# Tuning a nanobody against Paenibacillus fructose 1,6-bisphosphatase

The target, fructose 1,6-bisphosphatase from Paenibacillus: MRLGLIRHGRTDWNALGKIQGQTDIALNAEGIRQAHALAARLSNEEMRWDGIVTSDLSRARETGRIIAQKLGIPLLPPDSRLRERYYGAIEGTTDAERMEKWGPDWRKSDSGQETDEAVRSRALSFVEEAASSPTNPNILAVTHGSLLAQLMQAMCSNLEDKPIVNMSFSVMERVDQDWKPLLHNCALHLEQPHAGRH

The starting nanobody: QVQLQESGGGLVQPGGSLRLSCAASGFTLSKYSMRWYRQAPGEEREFVAFILRDGSYINYADSVKGRFTISRDNGKNTLYLQMNSLKPEDTAVYFCVASRFFLPGSWGQGTQVTVSS

Predicted structure:
């Protein structure tokens, strides 16, 4: 079975460098365009997807809805295990504000945020449920940057350590009890020649 | 043929407790991830609780965290939902479900829980 992992499209808080966490910020116009770009790519590829699950946060849900509609596949019930890391008091802050209030070690502050272990545990529970399905479905999952970083490192060692970009697409294939990366952090659907035309 | 039978519902006062049971036939319950859902009249079904196949992960809806506990007894092939500190808002028909990824879950008839004075 294959798992297609997607980071939601751009929001205004992404553009402003504000940590969103579990604050429910909607896609912006660029994020909507990005979702359509990935949907168009997927509709023209030979790989077929049996359904799409999303985080219950609106930016992930809307990304998944656009893709499901274009592909004509089921938009499955949302799953709160796919939410972004809860950041607590840090949510809504820019880099400058975090540095001023908590300094360079702000990720270790007592902000009420989820641990790496908690994020990893709930993300892996979703993956193991999907992998145990008797129909071996190919599933798209729309989720968030911090969750994806934890999840993909746990699924596959030696992945390139780069930031997970908005609207990135990754594909993991289940082989026996292991995961093989077929695609990692791909954004080729966003690199359109027409964007730079004179 | 997979069948799920819910039981243990009833009428309770606010603050009371109930334990719901979900008996499975036609499959071994402990080999599947399981969920509880609830549905109030005129509303959509609402997620309540989840237990992973091997029991290593459990999750609850925000509205029930700290009050409800999902568990199972492999010897009896039965899933449980212990409901404490019940509120009128918990009034619903409760359903247990196995597998929801592209296989229709085998929905039972549900069990009615009514919380009122």
């Amino acid at each position: 079975m294959r798992l297609g992992l997607i980071r939601h499209g751009r929001t205004d808080w992404n553009a402003l460098g504000k940590i969103q966490g579990q604050t429910d910020i909607a896609l912006n116009a660029e994020g909507i365009r990005q979702a359509h770009a990935l949907a168009a790519r997927l509709s023209n590829e030979e790989m077929r997807w049996d359904g799409i699950v999303t985080s219950d946060l609106s930016r992930a849900r809307e990304t998944g809805r656009i893709i499901a509609q274009k592909l004509g596949i089921p938009l499955l019930p949302p799953d709160s295990r796919l939410r972004e890391r809860y950041y607590g008091a840090i949510e809504g802050t820019t880099d400058a504000e975090r540095m001023e209030k908590w300094g360079p070690d702000w990720r270790k502050s007592d902000s009420g945020q989820e641990t790496d272990e908690a994020v990893r545990s709930r993300a892996l529970s979703f993956v193991e449920e999907a992998a145990s399905s008797p129909t071996n479905p190919n599933i798209l999952a729309v989720t968030h940057g911090s969750l994806l970083a934890q999840l993909m490192q746990a699924m596959c060692s030696n992945l390139e350590d780069k930031p997970i970009v908005n609207m990135s697409f990754s594909v993991m294939e289940r082989v026996d009890q292991d995961w093989k990366p077929l695609l990692h952090n791909c954004a080729l659907h966003l690199e359109q020649p027409h964007a730079g035309r004179h | 043929q997979v069948q799920l039978q819910e039981s243990g519902g009833g009428l309770v006062q606010p603050g009371g407790s109930l334990r719901l049971s979900c008996a499975a036939s036609g499959f071994t319950l402990s080999k599947y991830s399981m969920r509880w859902y609830r549905q109030a009249p005129g509303e959509e079904r609402e997620f309540v609780a989840f237990i992973l196949r091997d029991g290593s992960y459990i999750n609850y809806a925000d509205s029930v965290k700290g009050r409800f506990t999902i568990s199972r007894d492999n010897g009896k092939n039965t899933l449980y939902l212990q409901m404490n500190s019940l509120k009128p808002e918990d009034t619903a028909v409760y359903f247990c479900v196995a597998s929801r990824f592209f296989l229709p879950g085998s929905w039972g008839q549900g069990t009615q829980v009514t919380v009122s004075s």

The site centred on the target helix running through Ser121, Ser125 and Glu129. Beside it lay the target's polar stretch from Asp79 to Arg83 and a hydrophobic patch including Val53, Leu76 and Ile139. The nanobody laid CDR2 along the helix and reached toward the patch with CDR3, while its Arg35 formed a salt bridge with target Glu129 and its framework Asp62 formed another with target Arg83.

All structures and binding effects here were predicted by computer rather than measured. Every mutation was in the nanobody, made on the running best (the top design so far). Numbering runs sequentially along each chain, without an antibody scheme.

## Leu52Tyr and Arg100His

For the Leu52Tyr and Arg100His variant, predicted affinity fell far below that of the starting design. Leu52 in CDR2 had rested against target Ser125 and Glu129, whereas Arg100 in CDR3 had no stable partner. The variant could not be placed reliably on the target. Tyrosine may have been too bulky for a spot so close to the helix, although either mutation could have been responsible.

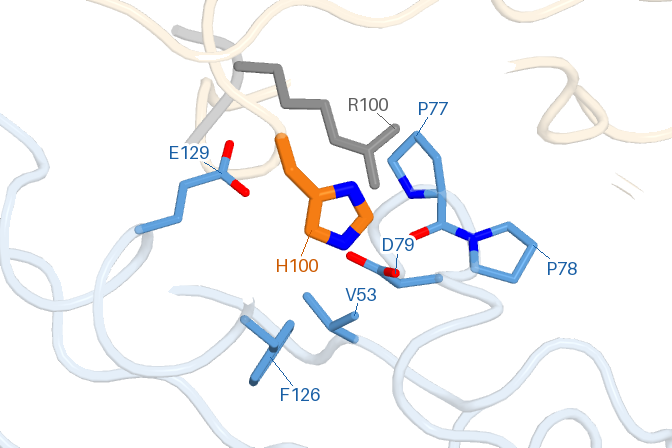
Arg100His near target Val53, Asp79 and Glu129, with the old side chain gray, the new one orange and target residues blue. Dashes in these pictures mark polar contacts in a single prediction; the description keeps to bonds found in a majority of the models.

## Leu52Lys and Arg100Asp

The binder carrying Leu52Lys and Arg100Asp badly underperformed the running best in predicted binding. No convincing docked arrangement emerged. Lysine might seem a good match for target Glu129, but burying a charge where leucine had packed is costly unless it pairs well. The charge reversal at binder position 100 was another possible cause.

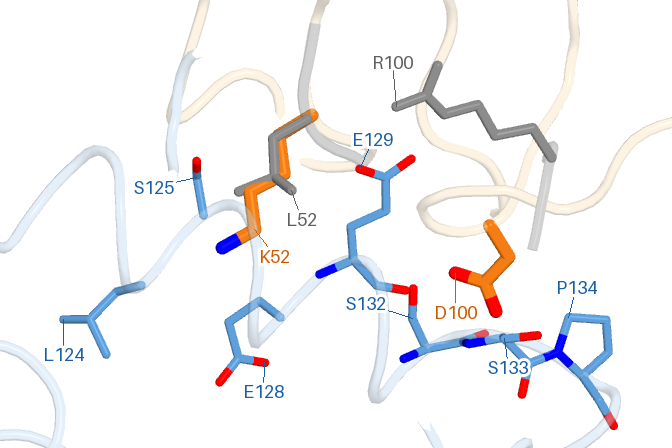
Arg100Asp and Leu52Lys, overlaid on the earlier pose, with target Ser125, Glu128, Glu129 and Ser132.

## Arg35Leu and Phe50Asp

Predicted affinity after Arg35Leu and Phe50Asp was sharply reduced, and the binding mode became uncertain. Binder Arg35 had sat near the like-charged target Arg81, but had also paired with target Glu129. Leucine removed both the repulsion and the salt bridge. Meanwhile, aspartate replaced a ring lying against those same target residues, so the pair probably put unanswered negative charge beside Glu129.

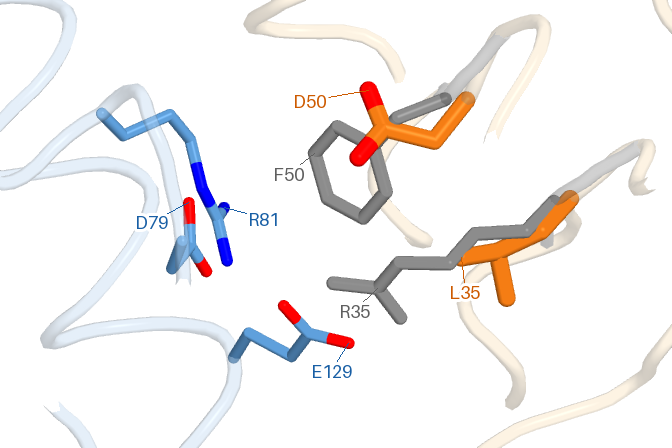
Arg35Leu and Phe50Asp, overlaid on the earlier pose, with target Asp79, Arg81 and Glu129.

## Arg100Tyr and Phe102Tyr

With Arg100Tyr and Phe102Tyr installed, the nanobody was predicted to be a superior binder. Where arginine had made no lasting contact, Tyr100 packed against target Val53 and Leu76 and hydrogen-bonded to Asp79. Tyrosine's ring and hydroxyl plausibly suited this boundary between greasy and charged surface.

Binder position 102 lost its hold on target Asp50, Gly51, Leu76, Pro137 and Ile139, while binder Tyr32 picked up target Pro134. Both mutations were carried into the new running best.

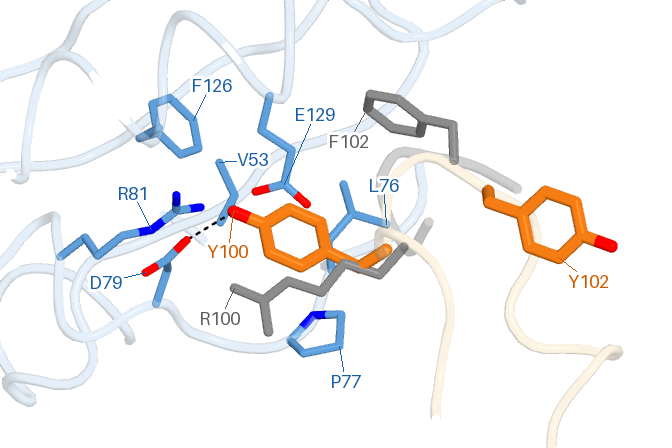
Phe102Tyr and Arg100Tyr, with the old binder overlaid on the new pose, near target Val53, Leu76 and Asp79.

## Leu52Pro and Tyr100His

Modelled binding with Leu52Pro and Tyr100His worsened drastically, leaving no dependable pose. Leu52 had been covering target Ser125, Glu128 and Glu129; proline offers less reach and constrains the backbone. Histidine, smaller and more polar than tyrosine, may also have been unable to span target Val53, Leu76 and Asp79.

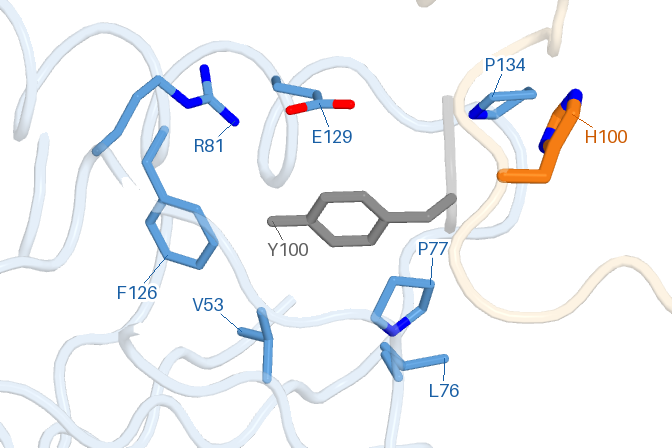
Tyr100His, overlaid on the earlier pose, with target Val53, Leu76 and Pro77.

## Tyr57Asp and Tyr100Lys

The predicted interaction between the target and the Tyr57Asp and Tyr100Lys variant suffered severely. Tyr57 in CDR2 had lain across target Arg81, Ser121, Arg122 and Ser125, and Tyr100 had reached target Asp79. Both replacements carried charges complementary to those neighbours, yet no reliable complex formed in the model. Charge matching apparently could not replace the rings' packing.

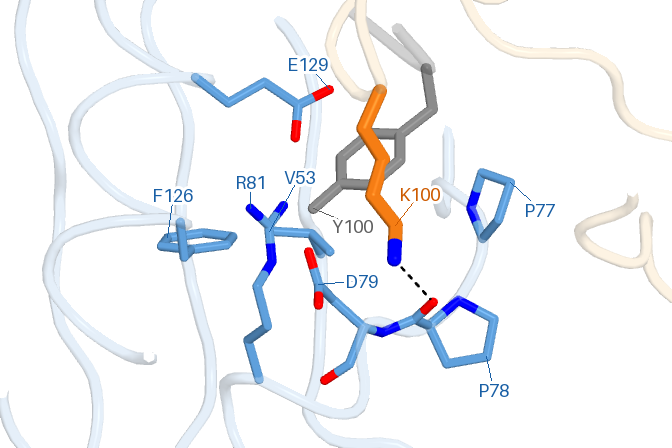
Tyr100Lys near target Val53, Asp79 and Arg81.

## Phe50Lys and Tyr57Asp

For the Phe50Lys and Tyr57Asp variant, computed affinity dropped steeply relative to the running best. Its position on the target was unresolved. Both original rings had leaned on target Arg81. Lysine at binder position 50 would crowd another positive charge near that residue and binder Arg35, while the short Asp57 would probably leave part of the target helix uncovered.

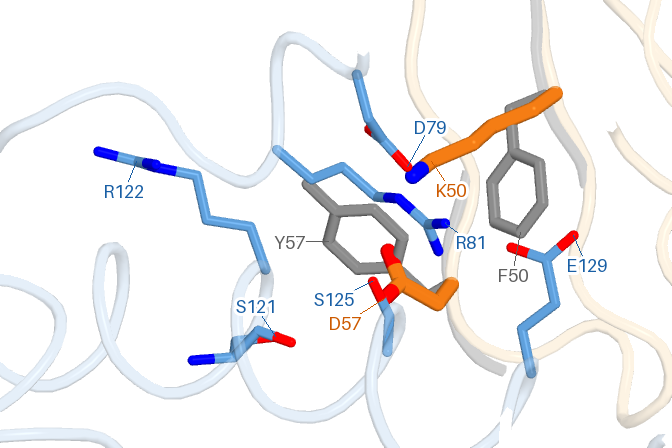
Tyr57Asp and Phe50Lys, overlaid on the earlier pose, with target Arg81, Arg122, Ser125 and Glu129.

## Met34Asn and Tyr100Leu

Carrying Met34Asn and Tyr100Leu, the binder trailed the running best by a wide predicted margin, with no trustworthy pose. Met34 in CDR1 had no steady target contact, but this position usually points into a nanobody's core, where asparagine could disturb the fold. Leucine at position 100 remained hydrophobic but could not reproduce tyrosine's hydrogen bond to target Asp79.

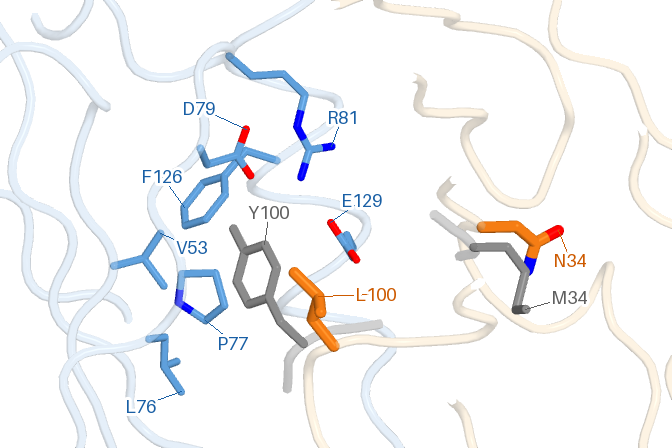
Tyr100Leu and Met34Asn, with target Val53, Leu76 and Asp79.

## Asp54Ser and Ser56Trp

Predicted affinity after Asp54Ser and Ser56Trp was improved. Neither original CDR2 residue had engaged the target consistently. Trp56 now spread over target Ser121, Leu124, Ser125 and Glu128, and both new residues hydrogen-bonded to Glu128. Tryptophan's broad ring likely suited the helix face, while removing aspartate may have eased the approach to an acidic partner.

The pose shifted too. Binder Tyr100 gained target Ser133 and Pro134, and binder Tyr102 gained target Val53. The binder gave up Tyr32's contact with target Pro134, Arg35's salt bridge to target Asp79 and Ser99's hydrogen bond to target Glu129. This variant became the running best.

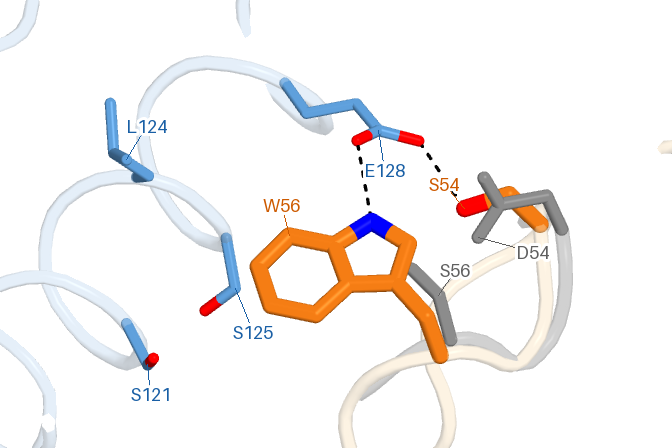
Ser56Trp and Asp54Ser with target Ser121, Leu124, Ser125 and Glu128.

## Phe50Met and Arg53Lys

With Phe50Met and Arg53Lys in place, the nanobody was predicted to be an inferior binder. Met50 only grazed target Arg81 and Glu129, where phenylalanine had packed, and binder Lys53 brushed target Ser132 much as arginine had. Farther away, binder Tyr100 lost target Ser133, and binder Phe101 and Tyr102 lost target Val53. That loosening of CDR3 may have mattered more than either local change.

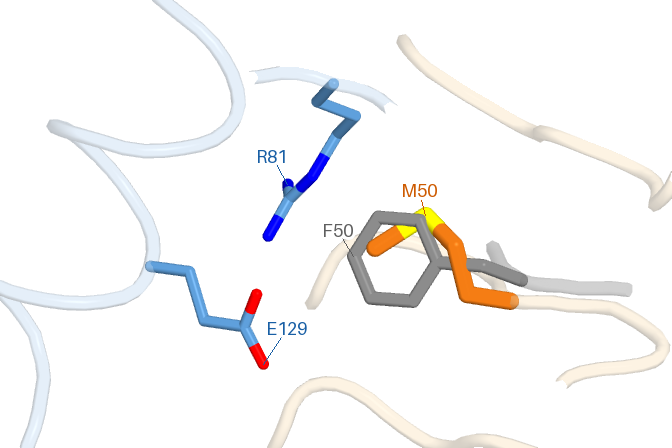
Phe50Met beside target Arg81 and Glu129.

## Phe101Ile and Leu103Glu

Computed binding with Phe101Ile and Leu103Glu worsened. Phe101 in CDR3 had nestled among target Val53, Phe126, Glu129, Ala130 and Ile139, and isoleucine kept hold of none of them. Glu103 gave up only leucine's glancing contact with target Ser133 and Thr135. Binder Tyr102 also came away from target Val53, Pro77 and Asp79, suggesting that the phenyl ring had anchored the loop.

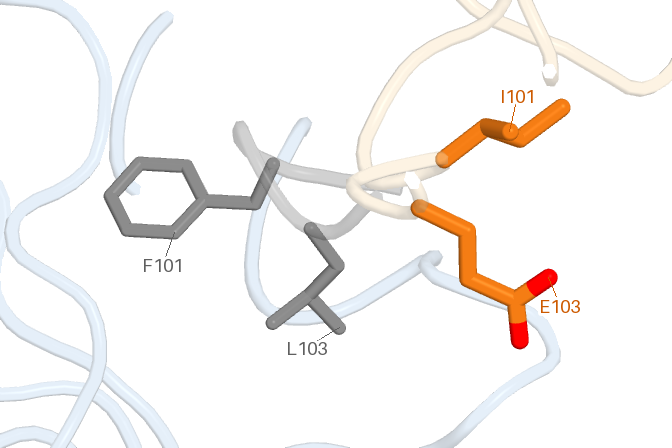
Phe101Ile and Leu103Glu, with the old binder overlaid on the new pose and no target residue close enough to draw.

## Tyr57Asp and Phe101Leu

The modelled interaction between the target and the Tyr57Asp and Phe101Leu variant suffered heavily, and no clear binding mode remained. The pair removed aromatic packing from two separate areas, around target Arg122 and target Phe126. Leucine preserved Phe101's hydrophobicity without its flat shape, but Tyr57Asp had accompanied large losses before and might have sufficed alone.

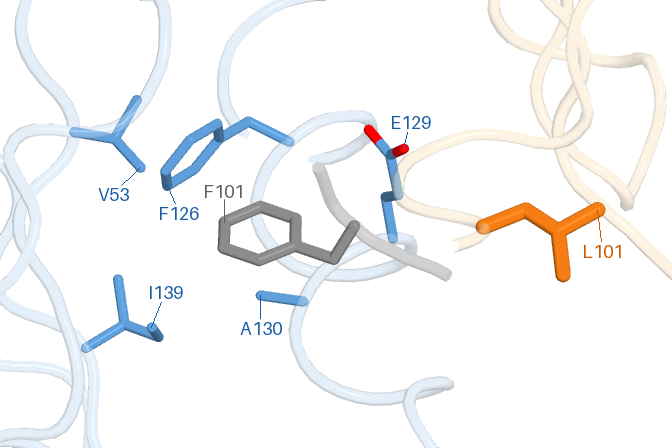
Phe101Leu, overlaid on the earlier pose, with target Val53, Phe126, Ala130 and Ile139.

## Trp56Asn and Phe101Tyr

For the Trp56Asn and Phe101Tyr variant, predicted affinity fell a long way. Asn56 kept none of tryptophan's helix contacts, and binder Ser54 lost its hydrogen bond to target Glu128. Tyr101 disengaged from the hydrophobic patch, perhaps because its hydroxyl fitted poorly there.

Binder Tyr100 and Tyr102 also let go of target Ser133 and Pro77, respectively. Older contacts returned, binder Tyr32 with target Pro134 and binder Arg35 with target Asp79, but evidently did not compensate.

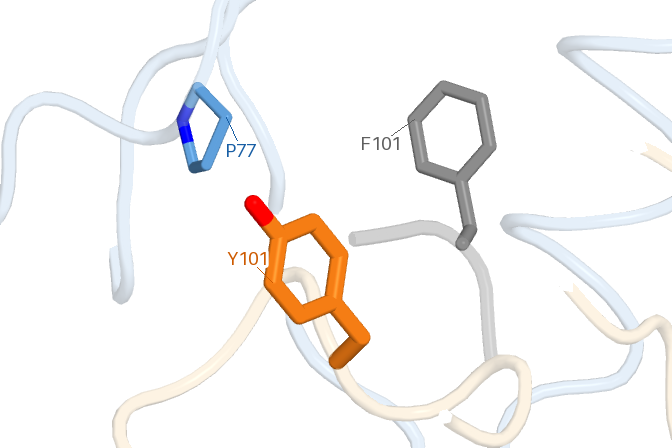
Phe101Tyr, with the old binder overlaid on the new pose, near target Pro77.

## Ser33Lys and Phe101Ile

The binder bearing Ser33Lys and Phe101Ile greatly underperformed the running best in modelled binding and could not be docked with confidence. Ser33 in CDR1 had fitted against target Glu129. Phe101Ile had accompanied a milder loss when paired with Leu103Glu, hinting that lysine added damage here, perhaps by being too long despite its complementary charge.

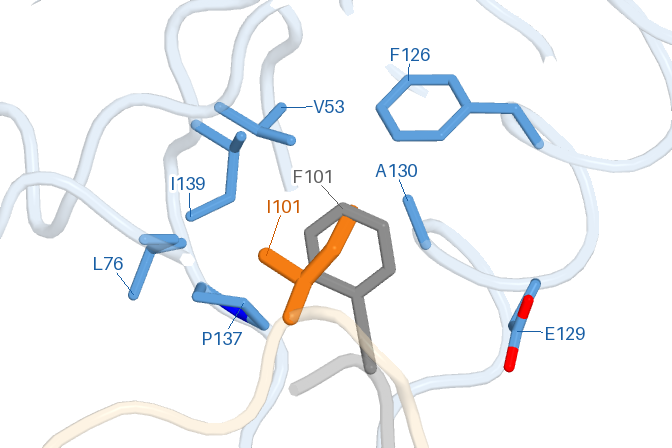
Phe101Ile among target Val53, Phe126, Ala130 and Ile139.

## Phe50Met and Leu103Glu

Predicted affinity after Phe50Met and Leu103Glu was improved. Met50 made only light contact with target Arg81 and Glu129, and Glu103 had no steady partner, so their own contacts did not explain the gain. Nearby, binder Ser33 gained a hydrogen bond to target Glu129 and binder Arg53 settled against target Ser132, suggesting a closer seating on the helix.

Both mutations were carried forward. Each had appeared in a losing pair, which cast suspicion on their earlier partners, Arg53Lys and Phe101Ile, although effects need not be additive.

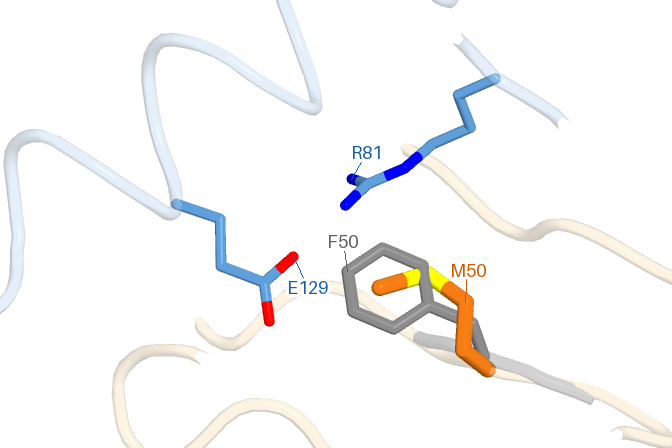
Phe50Met next to target Arg81 and Glu129.

## Tyr57Ile and Phe101Glu

With Tyr57Ile and Phe101Glu installed, the nanobody was predicted to be a far poorer binder, lacking a credible pose. Isoleucine offered no flat face for target Arg81 and Arg122. Glutamate at binder position 101 would have brought negative charge into a largely hydrophobic patch beside target Glu129, probably a costly mismatch.

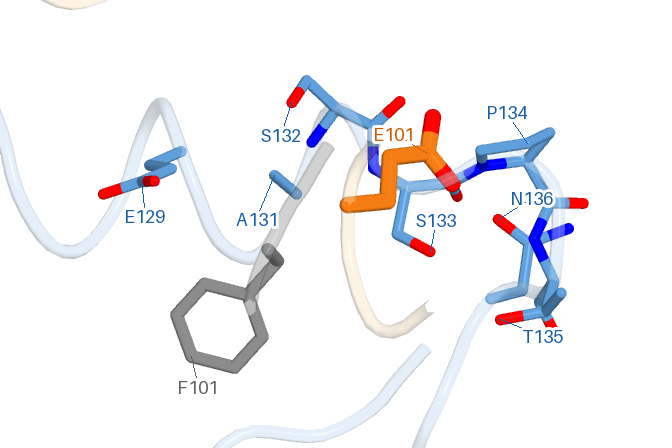
Phe101Glu, overlaid on the earlier pose, with target Glu129, Ser133 and Pro134.

## Leu52Val and Arg53Tyr

Modelled binding with Leu52Val and Arg53Tyr worsened greatly. Where Leu52 had packed against target Ser125, Glu128 and Glu129, the shorter valine merely skimmed target Arg81 and Ser125. Binder Tyr53 kept the contact with target Ser132, and binder Met50 gained packing on target Arg81. Valine's shorter reach was the visible defect, though losing arginine's charge near an acidic helix may also have hurt.

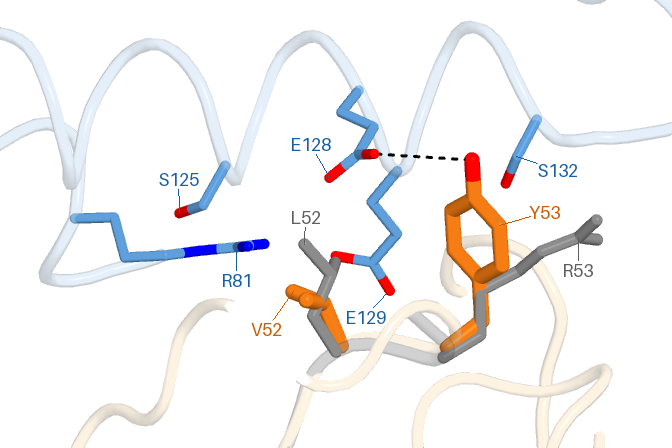
Leu52Val and Arg53Tyr with target Arg81, Ser125, Glu129 and Ser132.

## Leu52His and Trp56Ser

The predicted interaction between the target and the Leu52His and Trp56Ser variant suffered badly, with no well-defined complex. Leu52 and Trp56 had together covered the target helix from Ser121 to Glu129. Earlier designs had docked with Ser56, so the lost pose suggested that polar histidine was also a poor substitute for leucine.

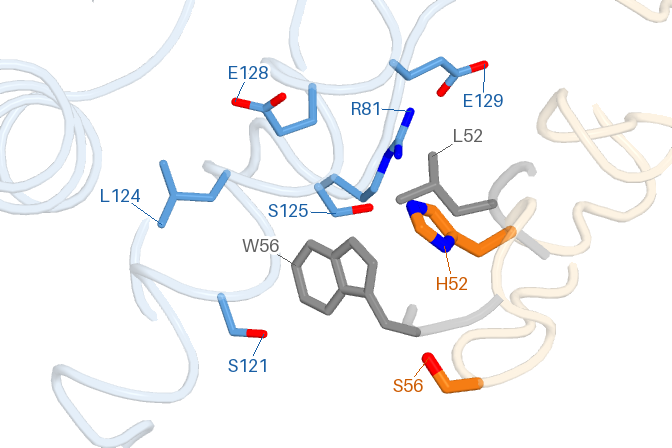
Leu52His and Trp56Ser with target Leu124, Ser125, Glu128 and Glu129.

## The final design and what the target wants

The best design carried Phe50Met, Asp54Ser, Ser56Trp, Arg100Tyr, Phe102Tyr and Leu103Glu. It was predicted to bind far better than the starting nanobody, with a confidently modelled interface.

Its sequence: QVQLQESGGGLVQPGGSLRLSCAASGFTLSKYSMRWYRQAPGEEREFVAMILRSGWYINYADSVKGRFTISRDNGKNTLYLQMNSLKPEDTAVYFCVASYFYEPGSWGQGTQVTVSS

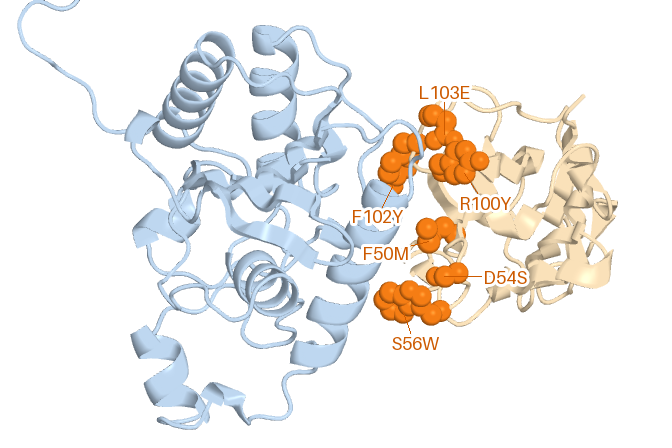
The whole final complex, with the target pale blue, the binder pale orange and side chains that differ from the start as orange spheres.

Because mutations came in pairs, preferences at single positions remain inferences. Along the target helix, the predictions favored close packing from binder Leu52, Trp56 and Tyr57, with small hydrogen-bonding serines at 33 and 54 facing target Glu129 and Glu128, respectively. Binder Arg53 rested on target Ser132, and binder Arg35 and Asp62 kept their salt bridges to target Glu129 and Arg83.

In CDR3, the predictions favored phenylalanine at 101 for the patch formed by target Val53, Phe126, Ala130 and Ile139. Flanking tyrosines suited its edges, with Tyr100 on target Ser133 and Pro134, and Tyr102 packing on target Val53 and Pro77 while hydrogen-bonding to Asp79. Methionine at binder position 50 and glutamate at 103 worked in combination, with little direct contact.

The predictions argued against replacing binder Leu52, Tyr57 or Phe101, even conservatively, and against shrinking Trp56 or Tyr100. Above all, they disfavored swapping a well-packed side chain for a charged one, even with an opposite charge nearby on the target.